Fitting a minibinder to the NagR repressor

How do you grip a surface that offers so few large side chains to hold? The site on NagR, a bacterial HTH-type transcriptional repressor, includes a helix faced with alanine and glycine. Beside it are a loop and strands where greasy side chains mingle with charged ones, so a binder has to match both shape and polarity.

Here we compare variants of an 86-residue minibinder. Each mutant is made from the best design so far, the incumbent, and its swaps are kept only if it ranks higher. Every structure and binding outcome below is a computational prediction rather than a measurement.

The target sequence: MRELVATLSTGQRLPSERELAVRWNVSRMTLRHATDMLVAEGLLVRRQGTGTFVAGRPVIRALGLTSFSQDMRSRGLRPGSLLVSFRTLPADTALAGALQVVLDEPLFQFTRVRLGDGEPLAVETTWLPVASAPGLSEADLSGSLYEVLAKRYGIITTTARIAIEPILPDERVQTLLGIDGGQACLRLRMVDSDADGRVVMVANCVYRGDKYHLLADVADAAGATTGVRP

The starting binder: MDVKERVLANRDKFKNAADMAKFLIKLYEEIGDEKAADALKRYLKGAENYLNSIMPSILSTDELTKGFLYGIFRVYGLEELNKILD

Predicted starting complex, target first:
């Protein structure tokens, strides 16, 4: 079974269990158990009334300052984005502290669904001061925000603080990603800074746990914070 | 009155960013800048309510208060004071 799955493309439908049982001269129950095991492992996905399909391999995201677009391209996937919302709002207490601005400072807030080969993989909400990126528009948000900030505004992100937590998706995230409430997700909360320690932006991101895994190589660096201690 | 000089002269008295914010409130009240004093008071009151929340934060209350003070210092031309927060 694994060898067959390895020869198929992401999203390709498996032959029926009956066809495979005949082909491999095994009972349908034996094949059902093997298929169930691969579904539990995330290598296959059942779609009610439609069949069993090869699940995409998760994108391994190295924990670092790479854009979603760079992560997709490094895996041979076409990056994409759907803008869900784009607005300005005044900074509340938490955003003012996190963004290093005064209360009520105008902030951009925008939410994007991030796509790999047209498949929704993440919901990202970002806040940054309007004064930092005057004239930022919806058209700028179709691609890499990091590239727009660097090229148009001269803003270079060099460090980030990231909090990672497991969640189950709420109804909004379920709708935006096309997943059910039982699909494990990772929520990343990010505070991105430039070389001078000035905060550039804050983000809340929800990634599909079956499509994204995080990898971190951890080492002590001179002057680095080791984070929370037990 | 020179706000920057008064803060620098008292830098050893601040245990955290909240102490510095409280000192600045008194200083701006002395010179009659009610807008600055009120902005600082609003922040500290909001920060108190945030601490009473059971929701976790990526930044500590002190880190959030430092962030807000960086914003205040930028608006009032007091960026030299950033080094006291570092």
């Amino acid at each position: 079974m694994r060898e067959l799955v390895a020869t198929l493309s992401t999203g390709q439908r498996l032959p029926s269990e009956r066809e495979l049982a005949v082909r491999w001269n095994v009972s349908r129950m034996t094949l059902r158990h093997a298929t169930d095991m691969l579904v539990a492992e995330g290598l296959l996905v059942r779609r009610q009334g439609t069949g069993t399909f090869v699940a995409g391999r998760p994108v391994i995201r190295a924990l670092g300052l790479t854009s979603f677009s760079q992560d997709m391209r490094s895996r041979g996937l076409r990056p994409g984005s759907l803008l869900v919302s784009f607005r300005t709002l005044p900074a509340d207490t938490a955003l003012a502290g996190a963004l290093q601005v005064v209360l009520d400072e105008p902030l951009f807030q925008f939410t994007r669904v991030r796509l790999g080969d047209g498949e929704p993989l993440a919901v990202e909400t970002t806040w940054l001061p309007v004064a930092s990126a005057p004239g930022l528009s919806e058209a700028d948000l179709s691609g890499s925000l990091y590239e727009v900030l660097a090229k148009r505004y001269g803003i270079i992100t060099t460090t980030a603080r990231i909090a990672i937590e497991p969640i189950l998706p709420d109804e909004r995230v379920q709708t935006l990603l096309g997943i059910d409430g039982g699909q494990a997700c990772l929520r990343l909360r990010m505070v991105d800074s430039d070389a001078d320690g000035r905060v550039v932006m804050v983000a809340n991101c929800v990634y599909r746990g079956d499509k994204y895994h995080l990898l971190a190589d951890v080492a002590d660096a001179a002057g680095a914070t080791t984070g929370v201690r037990p | 009155m020179d706000v920057k000089e008064r803060v620098l002269a008292n830098r050893d008295k601040f245990k955290n960013a909240a102490d510095m914010a409280k000192f600045l409130i008194k200083l701006y009240e002395e010179i009659g800048d009610e807008k600055a004093a009120d902005a600082l008071k609003r922040y500290l009151k909001g920060a108190e309510n945030y601490l009473n929340s059971i929701m976790p934060s990526i930044l500590s209350t002190d880190e959030l208060t430092k962030g807000f003070l960086y914003g205040i210092f930028r608006v009032y031309g007091l960026e030299e004071l950033n080094k006291i927060l570092d």

Tighter or looser binding after L to Y at position 64? This leucine, on the binder's fourth helix, rests against the target's G97 and A98. Looser, the prediction says, and the mutant has no reliable docking position. Glycine and alanine let a partner come very close, probably too close to accommodate a long aromatic side chain.

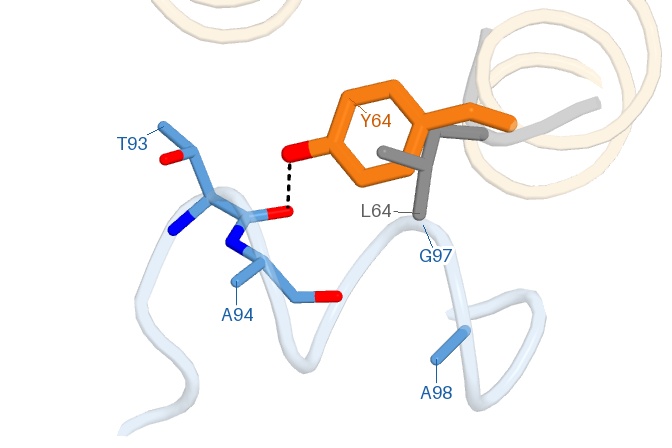
L to Y at position 64 beside target T93, A94, G97 and A98, with the old side chain gray, the new one orange and target residues blue. Only one of the repeated predictions is pictured each time, with dashes for its possible hydrogen bonds; some don't hold up in repeat predictions, and the text doesn't count them.

Could L to F at position 59 boost affinity for the target? The leucine sits in a binder loop and contacts target A98. No, predicted binding stays about level, so the swap is not kept. Phenylalanine retains A98 and reaches target V191, while binder L64 picks up target A94. There seems to be room for a ring here, but extra contacts need not bring an advantage.

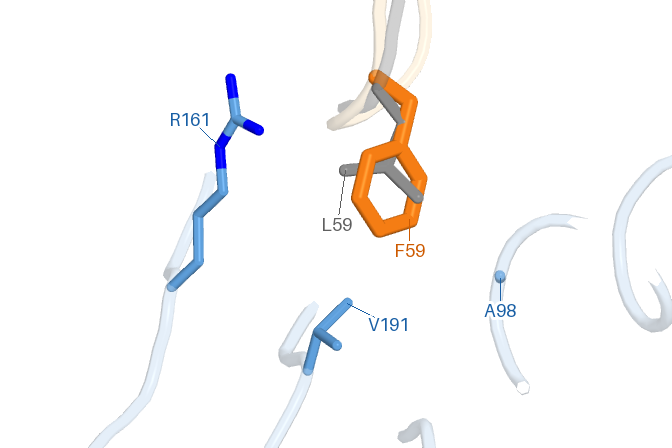
L to F at position 59, with target A98, R161 and V191.

Is binding gained or reduced with G to N at position 67? This fourth-helix glycine just grazes target A96, G97, Q100 and V101. Reduced, in the model, which cannot place the mutant with confidence. Having no side chain may be the glycine's contribution, letting the binder's helix lie close to the target's.

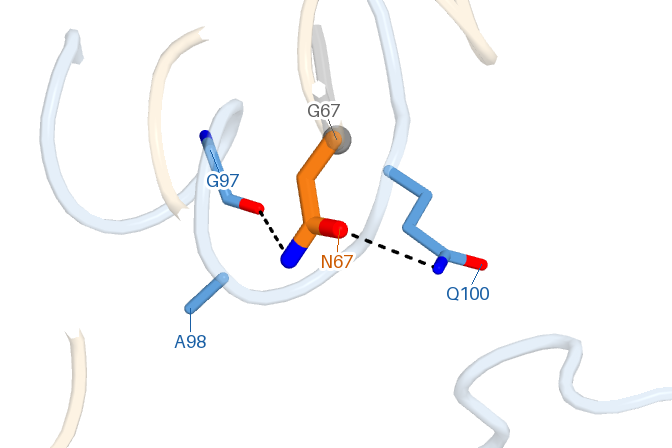
G to N at position 67, with target G97, A98 and Q100.

In which direction does G to S at position 46 push binding? The glycine, in the binder's third helix, brushes target T93. Downward, by prediction, and the bound arrangement becomes uncertain. Serine is a small addition, so clearance may be very limited, although such a faint original contact cannot establish the cause.

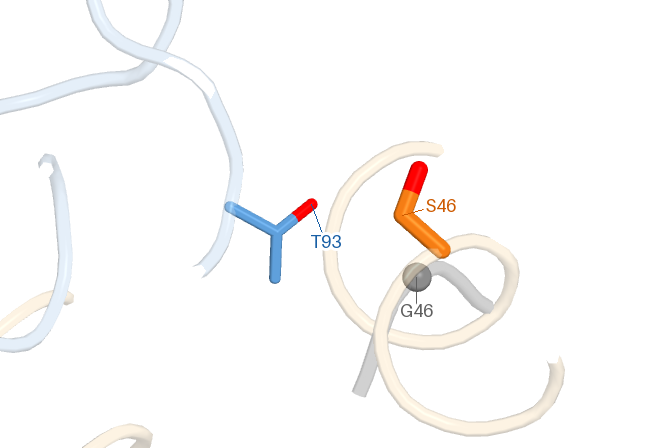
G to S at position 46, with target T93.

Is binding tighter or looser after Y to H at position 70? The tyrosine extends from the fourth helix to lie against target Q100. Neither, really: the two are predicted to bind similarly, and tyrosine stays. Histidine keeps the Q100 contact, and binder L64 again reaches target A94. Apparently either polar ring serves about equally well beside this glutamine.

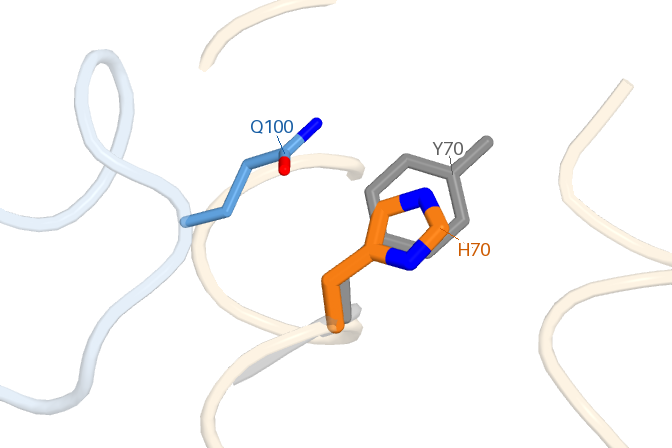
Y to H at position 70, with target Q100.

Could F to I at position 68 strengthen binding? This fourth-helix phenylalanine presses on V102 in the target's loop. No, binding is predicted to weaken, and no dependable complex emerges. Both residues are hydrophobic, which suggests that shape matters. Isoleucine is shorter, branches near the backbone and may not fill the space that a flat ring does.

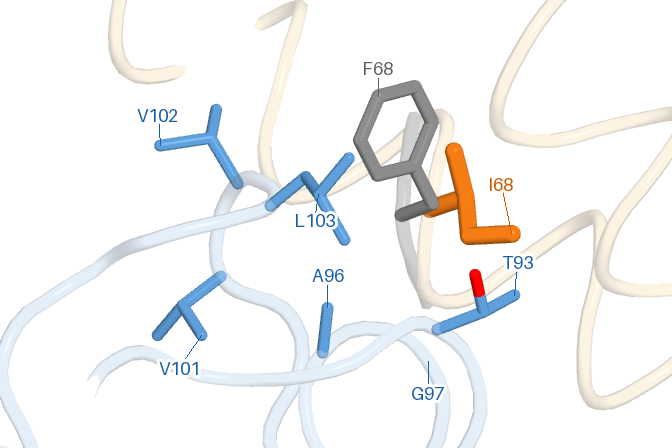
F to I at position 68, with target T93, A96, G97, V101, V102 and L103.

Is binding gained or reduced with R to K at position 42 plus F to V at position 68? The third-helix arginine leans on target L103 and forms a salt bridge with D104, while the phenylalanine meets target V102. Greatly reduced, the computation says, with no trustworthy placement. Lysine keeps the charge but has less reach, and valine gives up the ring. Either could hurt, and their shares cannot be separated.

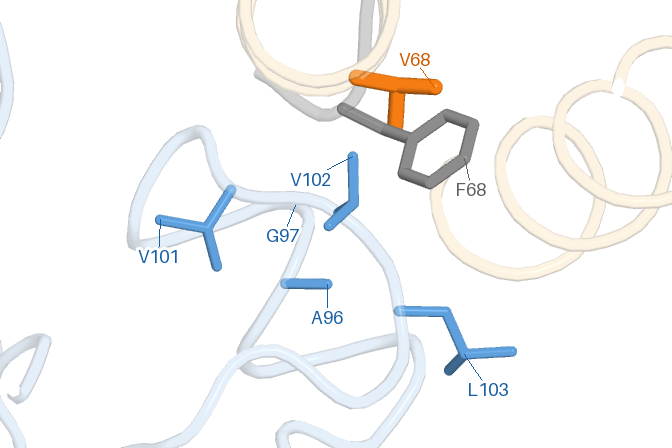
F to V at position 68, with target A96, G97, V101, V102 and L103.

Which way does G to H at position 71 push binding? This fourth-helix glycine skims target Q100, V101 and V102. Sharply downward, in the prediction, leaving the docking unresolved. Position 71 is one turn along from binder G67, and the two probably form a low patch that the target lies across. A histidine ring would stand in the way.

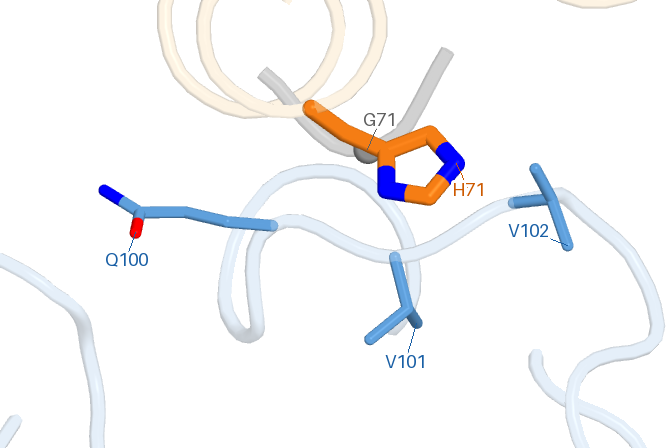
G to H at position 71, with target Q100, V101 and V102.

Tighter or looser binding after R to L at position 42 and Y to S at position 43? Both third-helix residues touch target L103, with the arginine also pairing with D104 and the tyrosine meeting T93. Much looser, as modelled, and the new contacts cannot be read reliably. Losing a positive charge and a broad ring together plausibly strips this helix of most of its hold.

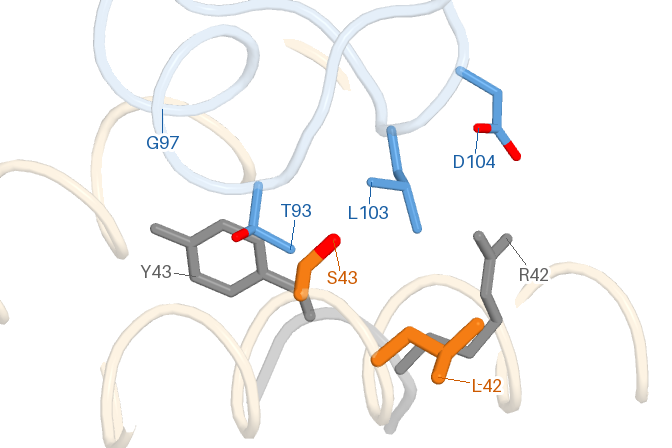
R to L at position 42 and Y to S at position 43, with target T93, G97, L103 and D104.

Could L to K at position 64, together with G to P at position 71, boost affinity? The leucine covers target G97 and A98, and the glycine lightly meets target Q100 through V102. No, predicted binding falls steeply, with no convincing fit. Lysine brings charge to a nonpolar contact, and proline tends to disrupt a helix. Both are plausible culprits.

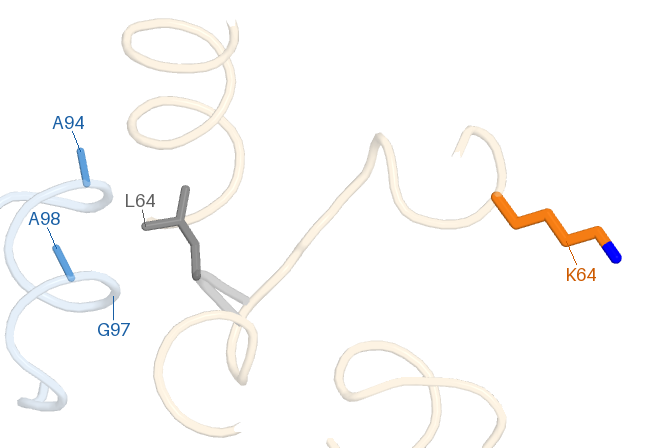
L to K at position 64, with target A94, G97 and A98 and the mutant overlaid on the earlier design's pose.

Is binding gained or reduced with E to N at position 63? This fourth-helix glutamate makes a salt bridge with R161 on a target strand. Reduced, according to the prediction, and the binder's position is left in doubt. Asparagine is polar but shorter and neutral, so the likely cost is the lost charge pairing.

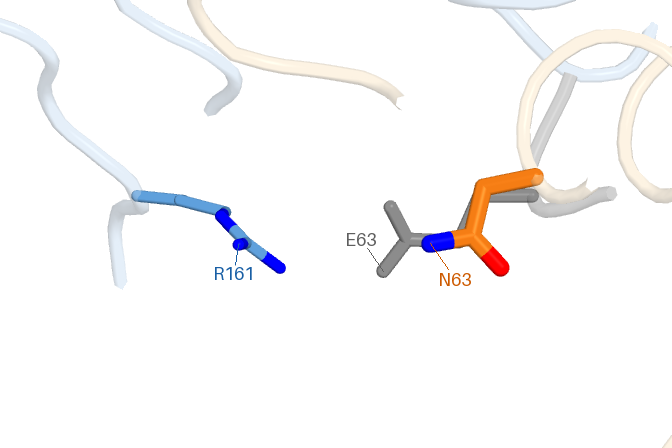
E to N at position 63, with target R161.

In which direction does Y to S at position 43 push binding on its own? The tyrosine lies against target T93 and L103. Downward, in the model, with no clear docking arrangement. Serine keeps a hydroxyl but presumably cannot replace the ring's packing. The drop is smaller than when binder R42 also becomes leucine, suggesting that the arginine makes its own contribution.

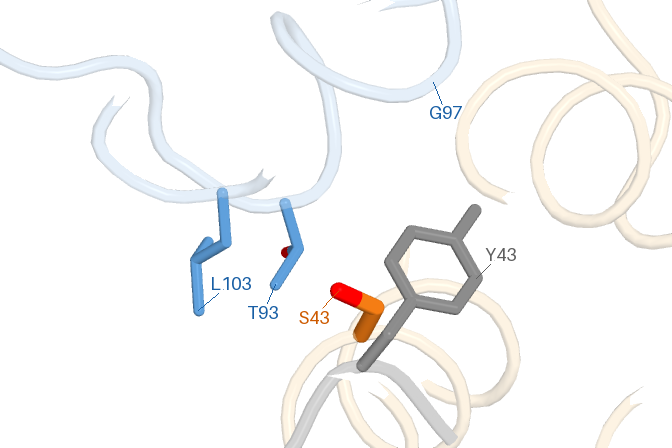
Y to S at position 43, with target T93, G97 and L103.

Tighter or looser binding after L to F at position 59 with F to D at position 68? The original residues contact target A98 and V102, respectively. Far looser, by prediction, and no credible bound structure results. Since the swap at 59 is about neutral alone, suspicion falls on aspartate, which replaces a greasy ring with a charge that is costly to bury.

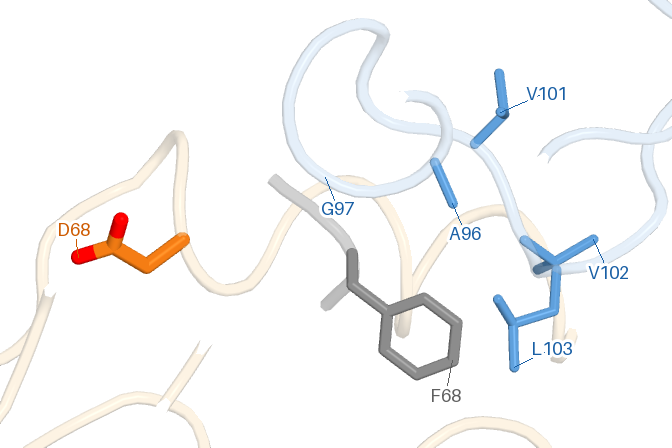
F to D at position 68, with target A96, G97, V101, V102 and L103 and the mutant overlaid on the earlier design's pose.

Could S to G at position 57 plus Y to R at position 70 strengthen binding? The serine, in a binder loop, grazes target R189, and the tyrosine rests on target Q100. Yes, predicted binding rises greatly, and this mutant replaces the starting design as the incumbent.

G57 lightly touches target A163 and R189, R70 still lies against Q100, and binder L64 adds target A94. That last contact also appears in the level-ranking mutants, so it is a poor explanation. Glycine may relax the loop, or arginine may suit the polar surroundings better, but this pair alone cannot assign the credit.

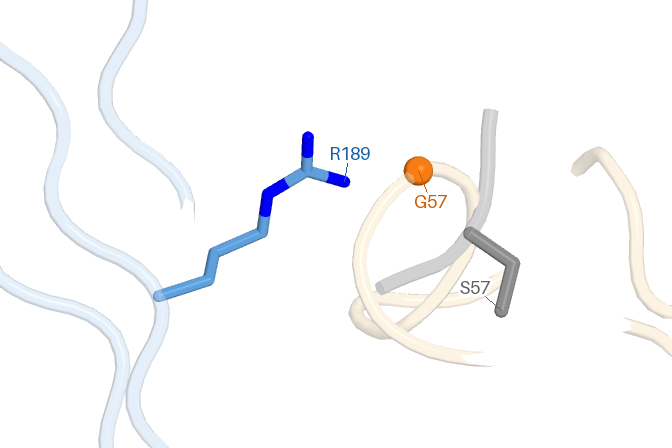
S to G at position 57, with target R189.

Is binding gained or reduced with S to E at position 53? This binder loop serine has no consistent contact with the target. Reduced, the model says, relative to the new incumbent. Glutamate makes no lasting contact either, so the contacts do not explain the loss. An indirect effect on loop shape or local charge is possible.

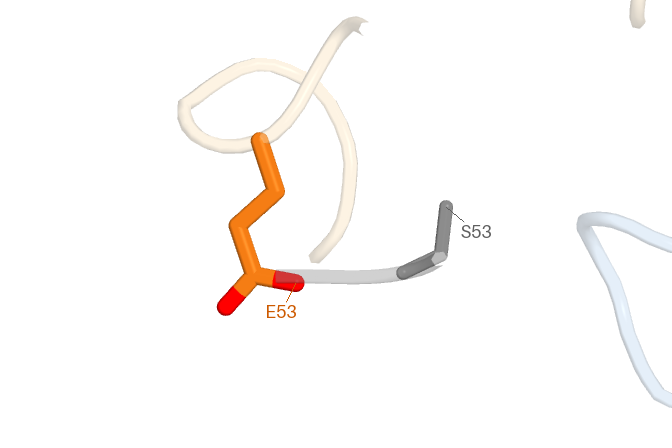
S to E at position 53, with the old binder overlaid on the new pose and no target residue near enough to draw.

Which way does R to P at position 74 push binding? In the incumbent, this fourth-helix arginine hydrogen-bonds to the backbone of target Q100 and lies against target R198 despite their like charges. Downward, as computed. Proline has no stable contact with the target, although binder P56 now meets target R189. The lost hydrogen bond and packing, perhaps with some helix strain, probably outweigh any relief from charge repulsion.

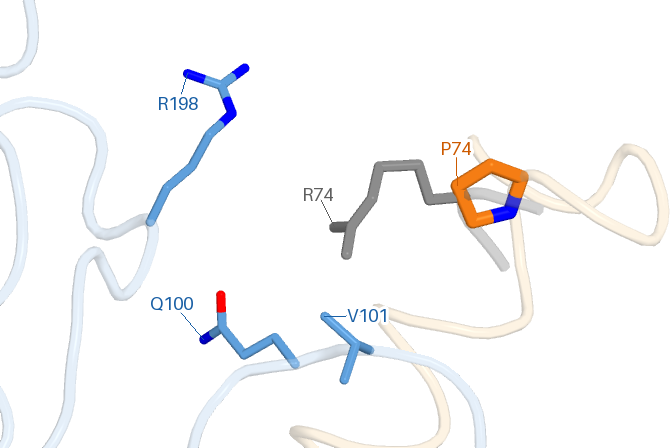
R to P at position 74, with target Q100, V101 and R198.

Tighter or looser binding after R to Y at position 70? The arginine contacts target Q100, and the swap restores the starting residue while leaving binder G57 in place. Much looser, in the prediction, so arginine stays. This isolates position 70 and points to R70 as the main source of the earlier gain. Tyrosine also touches Q100, however, so the contacts do not say why. Arginine's flexibility or positive charge may be what helps.

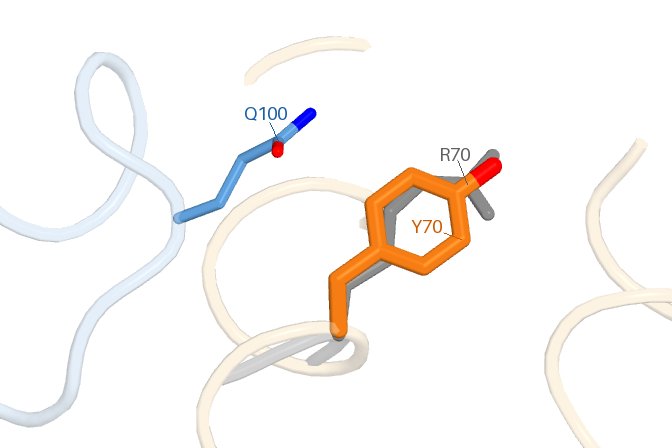
R to Y at position 70, with target Q100.

Could A to L at position 39 boost affinity? This third-helix alanine only just reaches target L103. Yes, binding is predicted to improve, and the swap is carried forward. Leucine brushes both V102 and L103 on the target. The contacts remain light, but a larger nonpolar side chain may help close the gap around this greasy stretch of loop.

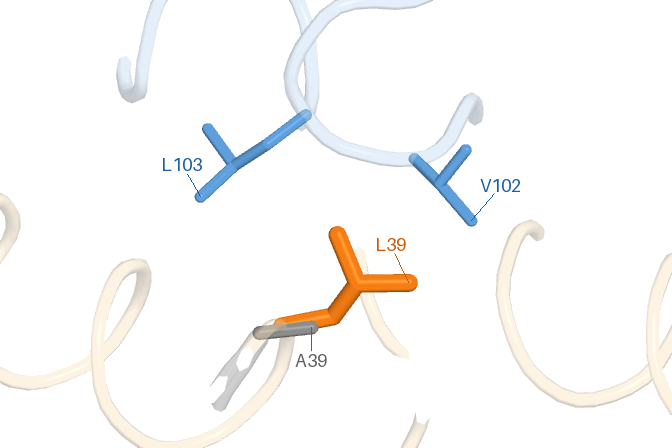
A to L at position 39, with target V102 and L103.

That mutant is the best design overall, carrying A to L at position 39, S to G at position 57 and Y to R at position 70. Its predicted binding is far better than the start's, and its interface is modelled with confidence.

The final binder: MDVKERVLANRDKFKNAADMAKFLIKLYEEIGDEKAADLLKRYLKGAENYLNSIMPGILSTDELTKGFLRGIFRVYGLEELNKILD

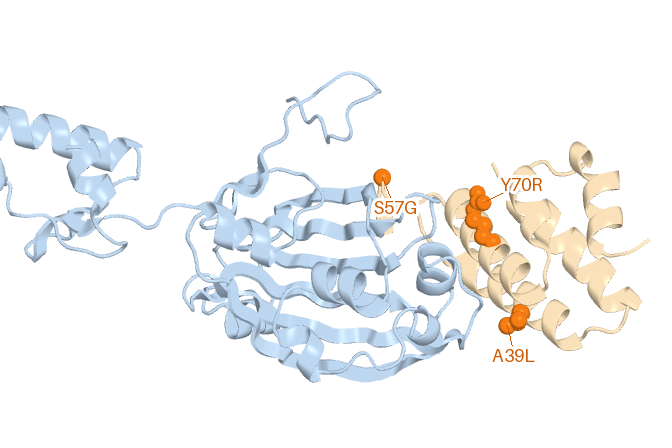
The final complex, with the target pale blue, the binder pale orange and side chains that differ from the start as orange spheres.

So what does NagR want from a binder? The predictions favor a close nonpolar fit centered on the binder's fourth helix. That means leucine at 64 against target A94, G97 and A98, an aromatic ring at 68 against target V102 and L103, and glycines at 67 and 71. On the third helix, they favor tyrosine at 43, glycine at 46 and leucine over alanine at 39. Binder I58 spans the target's strands, and binder I72 and V75 meet target V102, though none of these is varied here.

Around that core, the predictions favor charged binder residues: R42 opposite target D104, E63 opposite target R161, and R70 and R74 at target Q100. Position 59 accepts leucine or phenylalanine, while the value of glycine at 57 remains unsettled. The changes to avoid, by these predictions, are added side chains at 46, 67 and 71, tyrosine at 64, smaller replacements for the rings at 43 and 68, charge in the nonpolar core, proline in the fourth helix and glutamate at 53.